A phenylalanine on a β-strand, with charged residues nearby, marks this site on an acyl-CoA synthetase from Acetobacter, whose sequence here may be just one domain. The binder is an antibody Fv, numbered sequentially along each chain. All structures and binding effects are computed, not measured, and may be mistaken.

Target: MPHLFRTLGLFCATITATPALAQDTPPATSAQMYTGSMAGGQGTLKLVQTGDETFAEVSVVGDTCAGSAEGAAARHGTTWVVTTDPEYNGQSCRITFRMGAHGVIGSEEQNCAPYHNGACAFTHAQLARTAQ

Starting design: VH: DVQLQESGPSLVKPSQTLSLTCSVTGDSVEIHRWSWIRKFPGNRLEYMGYVNILDEAHYNPSLKSRISITRDTSKNQYYLDLNSVTTEDTATYYCANLSKGYWGQGTLVTVSA VL: DIVLTQSPATLSVTPGNSVSLSCRASQSIGLRLHWYQQKSHESPRLLIKAANQLESGIPSRFSGSGSGTDFTLSINSVETEDFGMYFCQQTDLFTSTFGGGTKLEIK

Binder residues are marked heavy or light. Each design is compared with the working design, the best so far.

## Design 1

What does heavy E56Q, in CDR-H2, do to the starting design?

Result: Predicted affinity is higher. Heavy E56 has no lasting contact, and the glutamine only grazes target S59, which explains little. Removing a negative charge from a loop that lies against target E57 may ease repulsion. The substitution is kept.

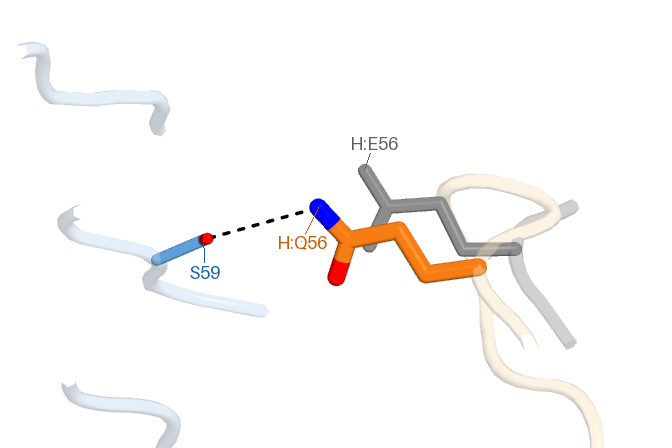
Heavy E56Q beside target S59, with the old side chain gray, the new one orange and target residues blue. Dashes in these pictures mark polar contacts in a single prediction; the text counts only contacts that most of the models share.

## Design 2

How does heavy R33S, in CDR-H1, fare?

Result: It comes out behind in the prediction. The arginine forms a salt bridge with target E57 and a hydrogen bond to target S68. Serine hydrogen-bonds to target E70 but gives up both links. The binder also moves, separating heavy H32 from target F55 and heavy I53 from target A56. Losing a positive charge between two glutamates is a plausible cost in this setting. Heavy R33 stays.

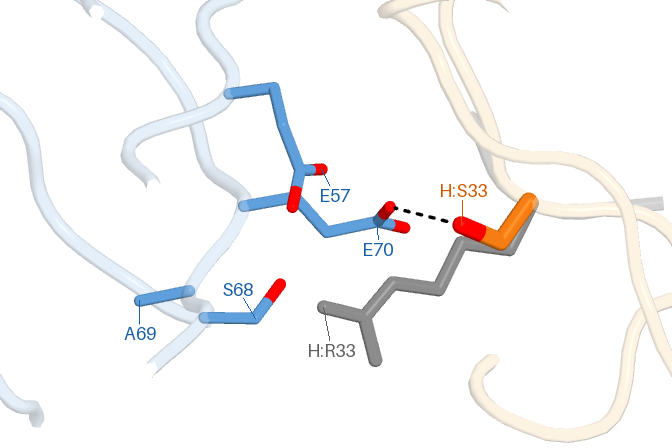
Heavy R33S with target E57, S68, A69 and E70.

## Design 3

What follows from heavy N52G in CDR-H2, with light T91V and F94T in CDR-L3?

Result: The design is far less likely to bind, by the model. Glycine loses heavy N52's contact with target E57. The light F94 ring lies against target A66 and S68, whereas threonine only skims A66. Light position 91 makes no lasting contact either way. The binder resettles, and heavy I53 loses its backbone hydrogen bond to target K46. Shrinking two contact residues probably hurts, though their effects cannot be separated. Nothing is kept.

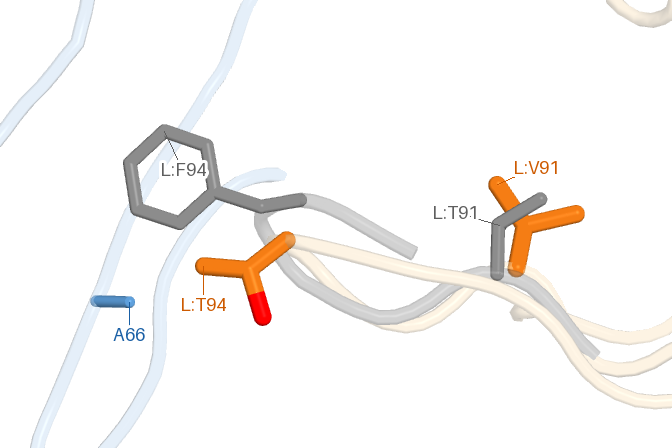
Light F94T and T91V near target A66, with the old binder overlaid on the new pose.

## Design 4

What is the effect of heavy S99K in CDR-H3, with light G30D and L31W in CDR-L1?

Result: This design comes out ahead in the prediction. Heavy S99 only brushes target E70 and D85, while the longer, positive lysine forms a salt bridge with E70 and rests against D85. Light position 30 stays clear of the target, and tryptophan loses light L31's contact with target N89. Charge pairing is the likeliest source of the gain, but lysine is not tested alone. All three substitutions enter the working design.

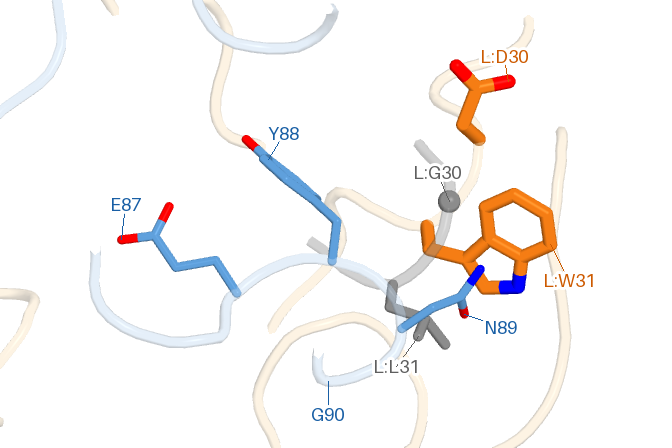
Light L31W and G30D near target E87, Y88, N89 and G90.

## Design 5

What happens when heavy H32R and R33S, in CDR-H1, join light W31S in CDR-L1?

Result: Predicted affinity rises. Heavy S33 again trades arginine's links to target E57 and S68 for hydrogen bonding to target E70. Heavy R32 only grazes target F55 and E70, where histidine lay against F55. Light S31 hydrogen-bonds to target N89, succeeding a tryptophan with no stable contact.

Elsewhere, heavy K99 leaves target E70 for E87, heavy K100 gains a salt bridge with target D85, and heavy I53 loses side-chain contact with target K46 and F55. Since heavy R33S alone falls behind in design 2, context seems to matter: the new arginine next door and heavy K99 may replace the lost charge. All three substitutions are carried forward.

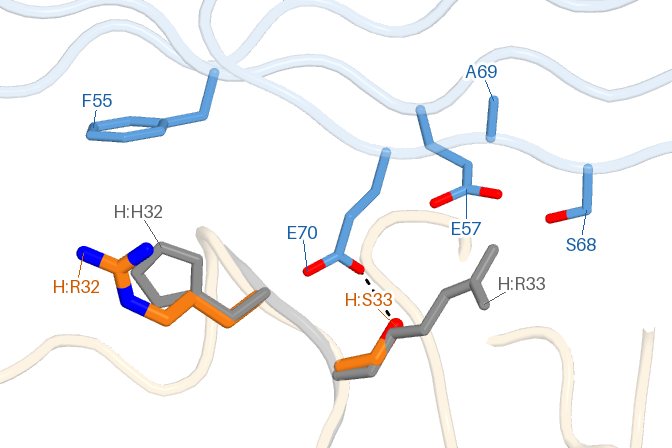
Heavy R33S and H32R with target F55, E57, S68, A69 and E70.

## Design 6

How do heavy R32S and S33R in CDR-H1, with heavy L54G in CDR-H2, compare?

Result: Predicted affinity is much lower. Heavy S32 gains hydrogen bonds to target E57 and E70, but the restored heavy R33 only brushes target S68 and E70, without its former salt bridge. Glycine vacates the space heavy L54 fills against target T44, K46 and E57, and heavy I53 loses its backbone hydrogen bond to K46. The missing leucine may matter considerably, though it is not isolated. The working design is unchanged.

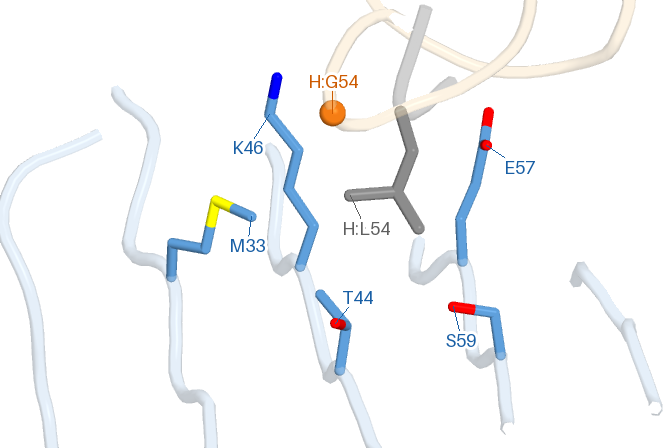
Heavy L54G with target M33, T44, K46, E57 and S59.

## Design 7

What comes of heavy I31Y in CDR-H1, heavy L54V in CDR-H2 and light T91L in CDR-L3?

Result: The prediction puts this design far behind. Heavy I31 sits against target V48 and F55; the larger tyrosine keeps F55 but leaves V48 and hydrogen-bonds to target E53. Valine at heavy 54 gives up target T44 and moves toward V48, F55 and A56. Light position 91 loses a faint touch on target Y88. The binder is displaced, breaking contacts between heavy E30 and target T29 and V48, and between heavy N52 and target E57. The new contacts apparently fail to repay the lost fit, and all three substitutions are dropped.

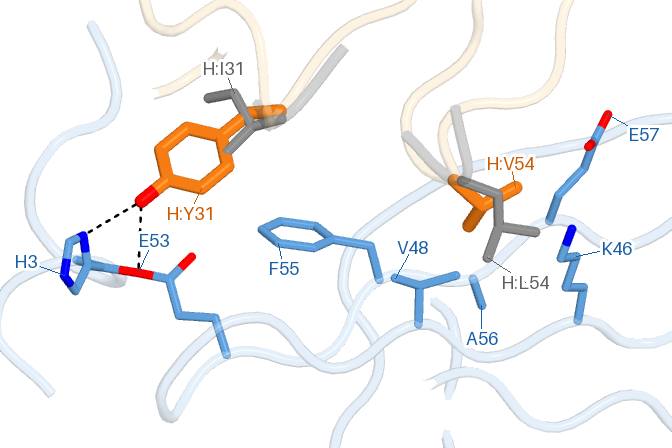
Heavy L54V and I31Y with target H3, K46, V48, E53, F55, A56 and E57, the old binder overlaid on the new pose.

## Design 8

What does heavy L54E, in CDR-H2, do alone?

Result: By the model, binding becomes much less likely. No reliable placement emerges, so the new contacts are unknown. Leucine lies against target T44, K46 and E57, probably using their nonpolar carbons. Glutamate could in principle pair with K46, but it would also put a negative charge beside E57 and be costly to bury. Heavy L54 stays.

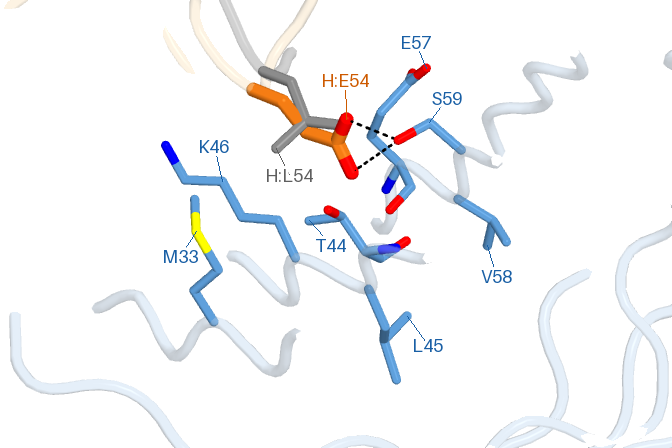
Heavy L54E with target M33, T44, L45, K46, E57, V58 and S59.

## Design 9

How does the model treat heavy Q56S in CDR-H2, heavy K99H in CDR-H3 and light R32Y in CDR-L1?

Result: Predicted affinity drops sharply, and the binder cannot be placed with confidence. In the working design, heavy Q56 grazes target S59, heavy K99 forms a salt bridge with target E87, and light R32 rests on target Y88. Histidine and tyrosine are mostly neutral, so the loss of positive charge near an acidic loop is a reasonable guess at the cause. None is adopted.

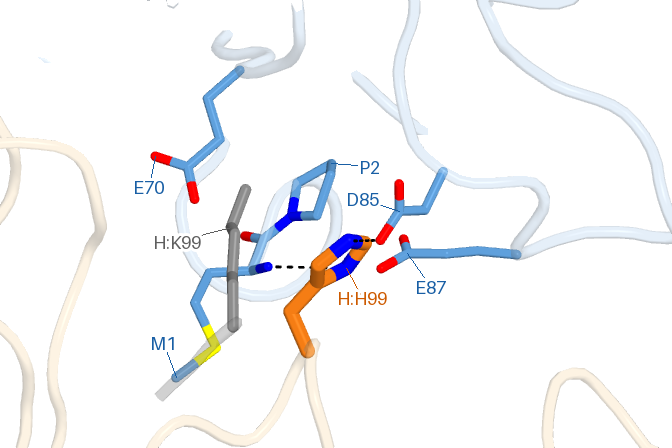
Heavy K99H with target M1, P2, E70, D85 and E87.

## Design 10

What changes with heavy S33L, in CDR-H1?

Result: The design is less likely to bind, by the model. Leucine still touches target E70, but serine's hydrogen bonding is gone, and heavy I53 loses target A56. Heavy K99 regains its salt bridge with E70 and heavy R32 settles against target F55, without making up the difference. A carboxylate probably suits a hydroxyl neighbor better than a hydrocarbon. Heavy S33 is retained.

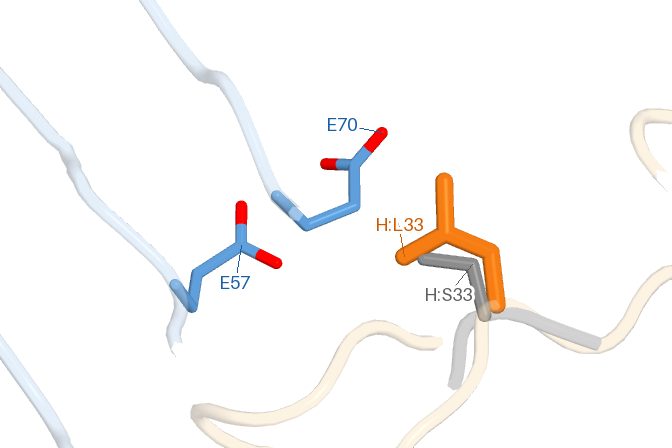
Heavy S33L with target E57 and E70.

## Design 11

Where do heavy I31D, L54I and K99N, one in each heavy CDR, leave the design?

Result: It comes out far behind in the prediction, with no dependable pose. Aspartate puts charge where isoleucine meets the nonpolar target V48 and F55. Isoleucine at heavy 54 branches closer to the backbone than the leucine fitted against target T44, K46 and E57. Asparagine cannot reproduce lysine's salt bridge with target E87. Any of these could contribute, and all are discarded.

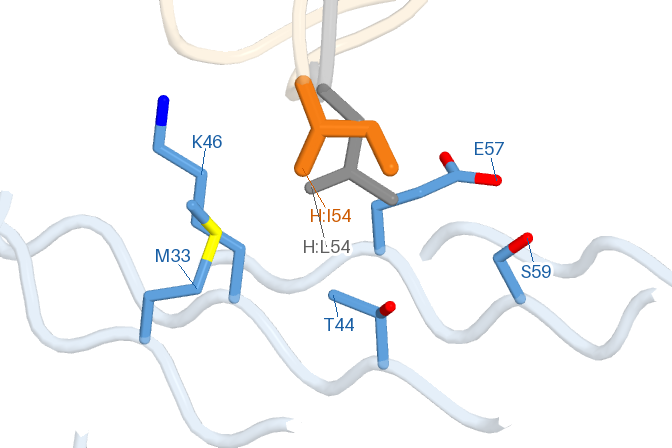
Heavy L54I with target M33, T44, K46, E57 and S59, the variant overlaid on the working design's pose.

## Design 12

How does heavy N52Y, in CDR-H2, turn out?

Result: Predicted affinity is far lower. Asparagine nestles against target E57, while tyrosine finds no lasting partner. The binder repositions, so heavy S33 loses its hydrogen bonding to target E70 and heavy E30 leaves target V48. The ring is probably too bulky here. Heavy N52 remains.

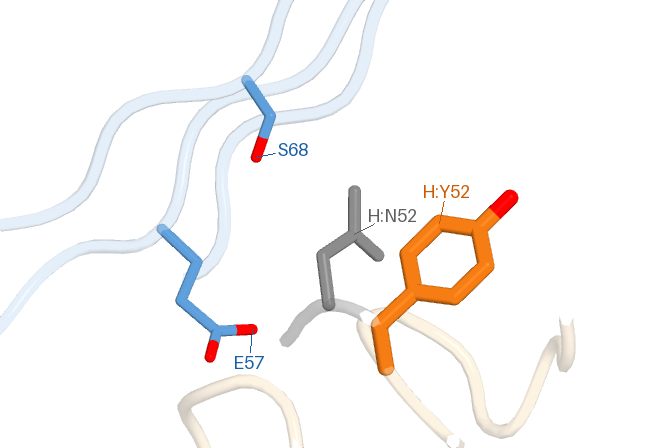
Heavy N52Y with target E57 and S68.

## Design 13

What is the outcome of heavy I31L, in CDR-H1?

Result: The model makes binding far less likely. Leucine keeps isoleucine's contacts with target V48 and F55 and adds target T50, while heavy I53 loses target A56. These small differences do not explain so large a drop. Isoleucine's branching may hold the loop in a shape that fits better. Heavy I31 stays.

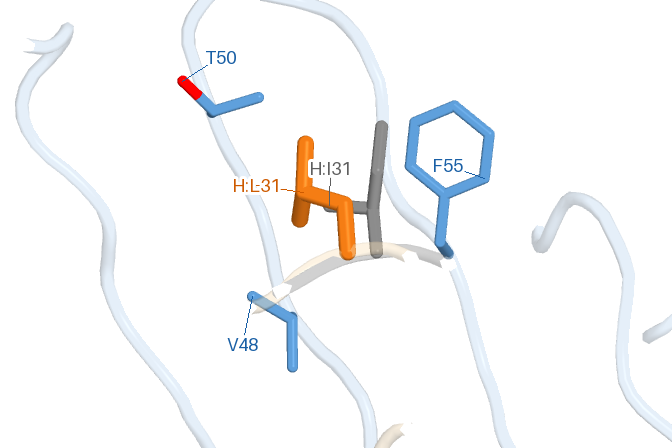
Heavy I31L with target V48, T50 and F55.

## Design 14

What do heavy I31L and R32Q in CDR-H1 do alongside heavy K99E in CDR-H3?

Result: Predicted affinity falls steeply, and no trustworthy pose is found. Leucine again replaces the isoleucine on target V48 and F55, a change costly enough alone in design 13. Glutamine removes a positive charge near target E70, and glutamate likely repels target E87, the lysine's former partner. Their added cost is unknown. None is kept.

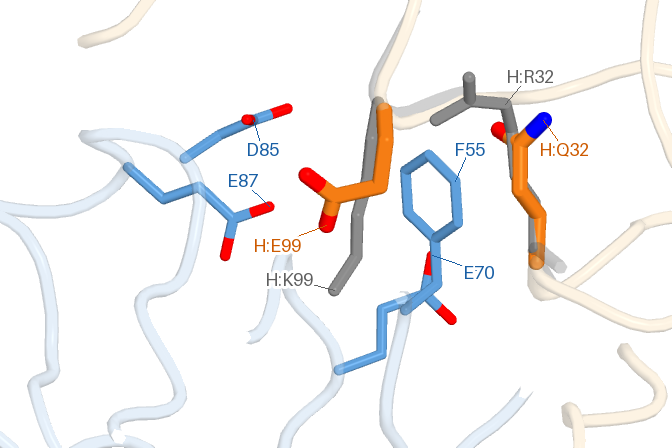
Heavy K99E and R32Q with target F55, E70, D85 and E87, the variant overlaid on the working design's pose.

## What the target wants

Design 5 is the best overall, far ahead of the start in the prediction and with a confidently modelled interface. It carries heavy H32R, R33S, E56Q and S99K, and light G30D and L31S.

Final design: VH: DVQLQESGPSLVKPSQTLSLTCSVTGDSVEIRSWSWIRKFPGNRLEYMGYVNILDQAHYNPSLKSRISITRDTSKNQYYLDLNSVTTEDTATYYCANLKKGYWGQGTLVTVSA VL: DIVLTQSPATLSVTPGNSVSLSCRASQSIDSRLHWYQQKSHESPRLLIKAANQLESGIPSRFSGSGSGTDFTLSINSVETEDFGMYFCQQTDLFTSTFGGGTKLEIK

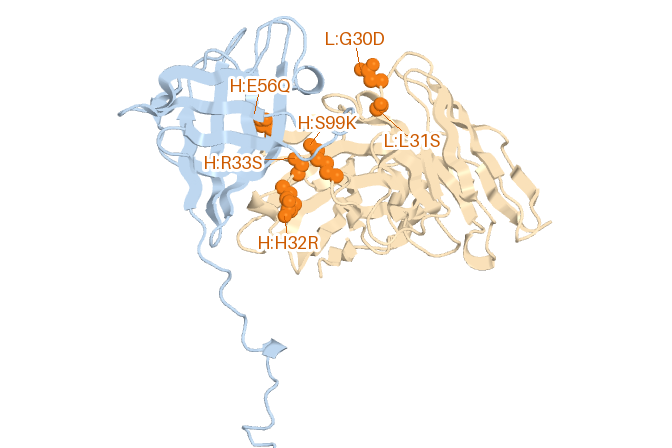
The whole final complex, with the target pale blue, the binder pale orange and side chains that differ from the start as orange spheres.

The predictions favor closely fitted aliphatic side chains on the target's strands: isoleucine at heavy 31 against V48 and F55, and leucine at heavy 54 against T44, K46 and E57. Compact heavy N52 suits target E57, while heavy I53 contributes a backbone hydrogen bond to target K46.

Toward the target's acidic residues, they favor donors and positive charge: heavy S33 at E70, provided it comes with the accompanying changes such as heavy R32, and heavy K99 and K100 at E87 and D85. Neutral glutamine is preferred to glutamate at heavy 56. The light chain completes the modelled interface, with its S31, R32, L93 and F94 meeting target N89, Y88, Y115/H116 and A66/S68 respectively, though none is tested alone.

The predictions argue against glutamate at heavy 54, a bulky ring at heavy 52, leucine at heavy 33 and even the conservative leucine at heavy 31. Less certainly, since these changes come only in combinations, they disfavor removing the charge of heavy K99 or the ring of light F94.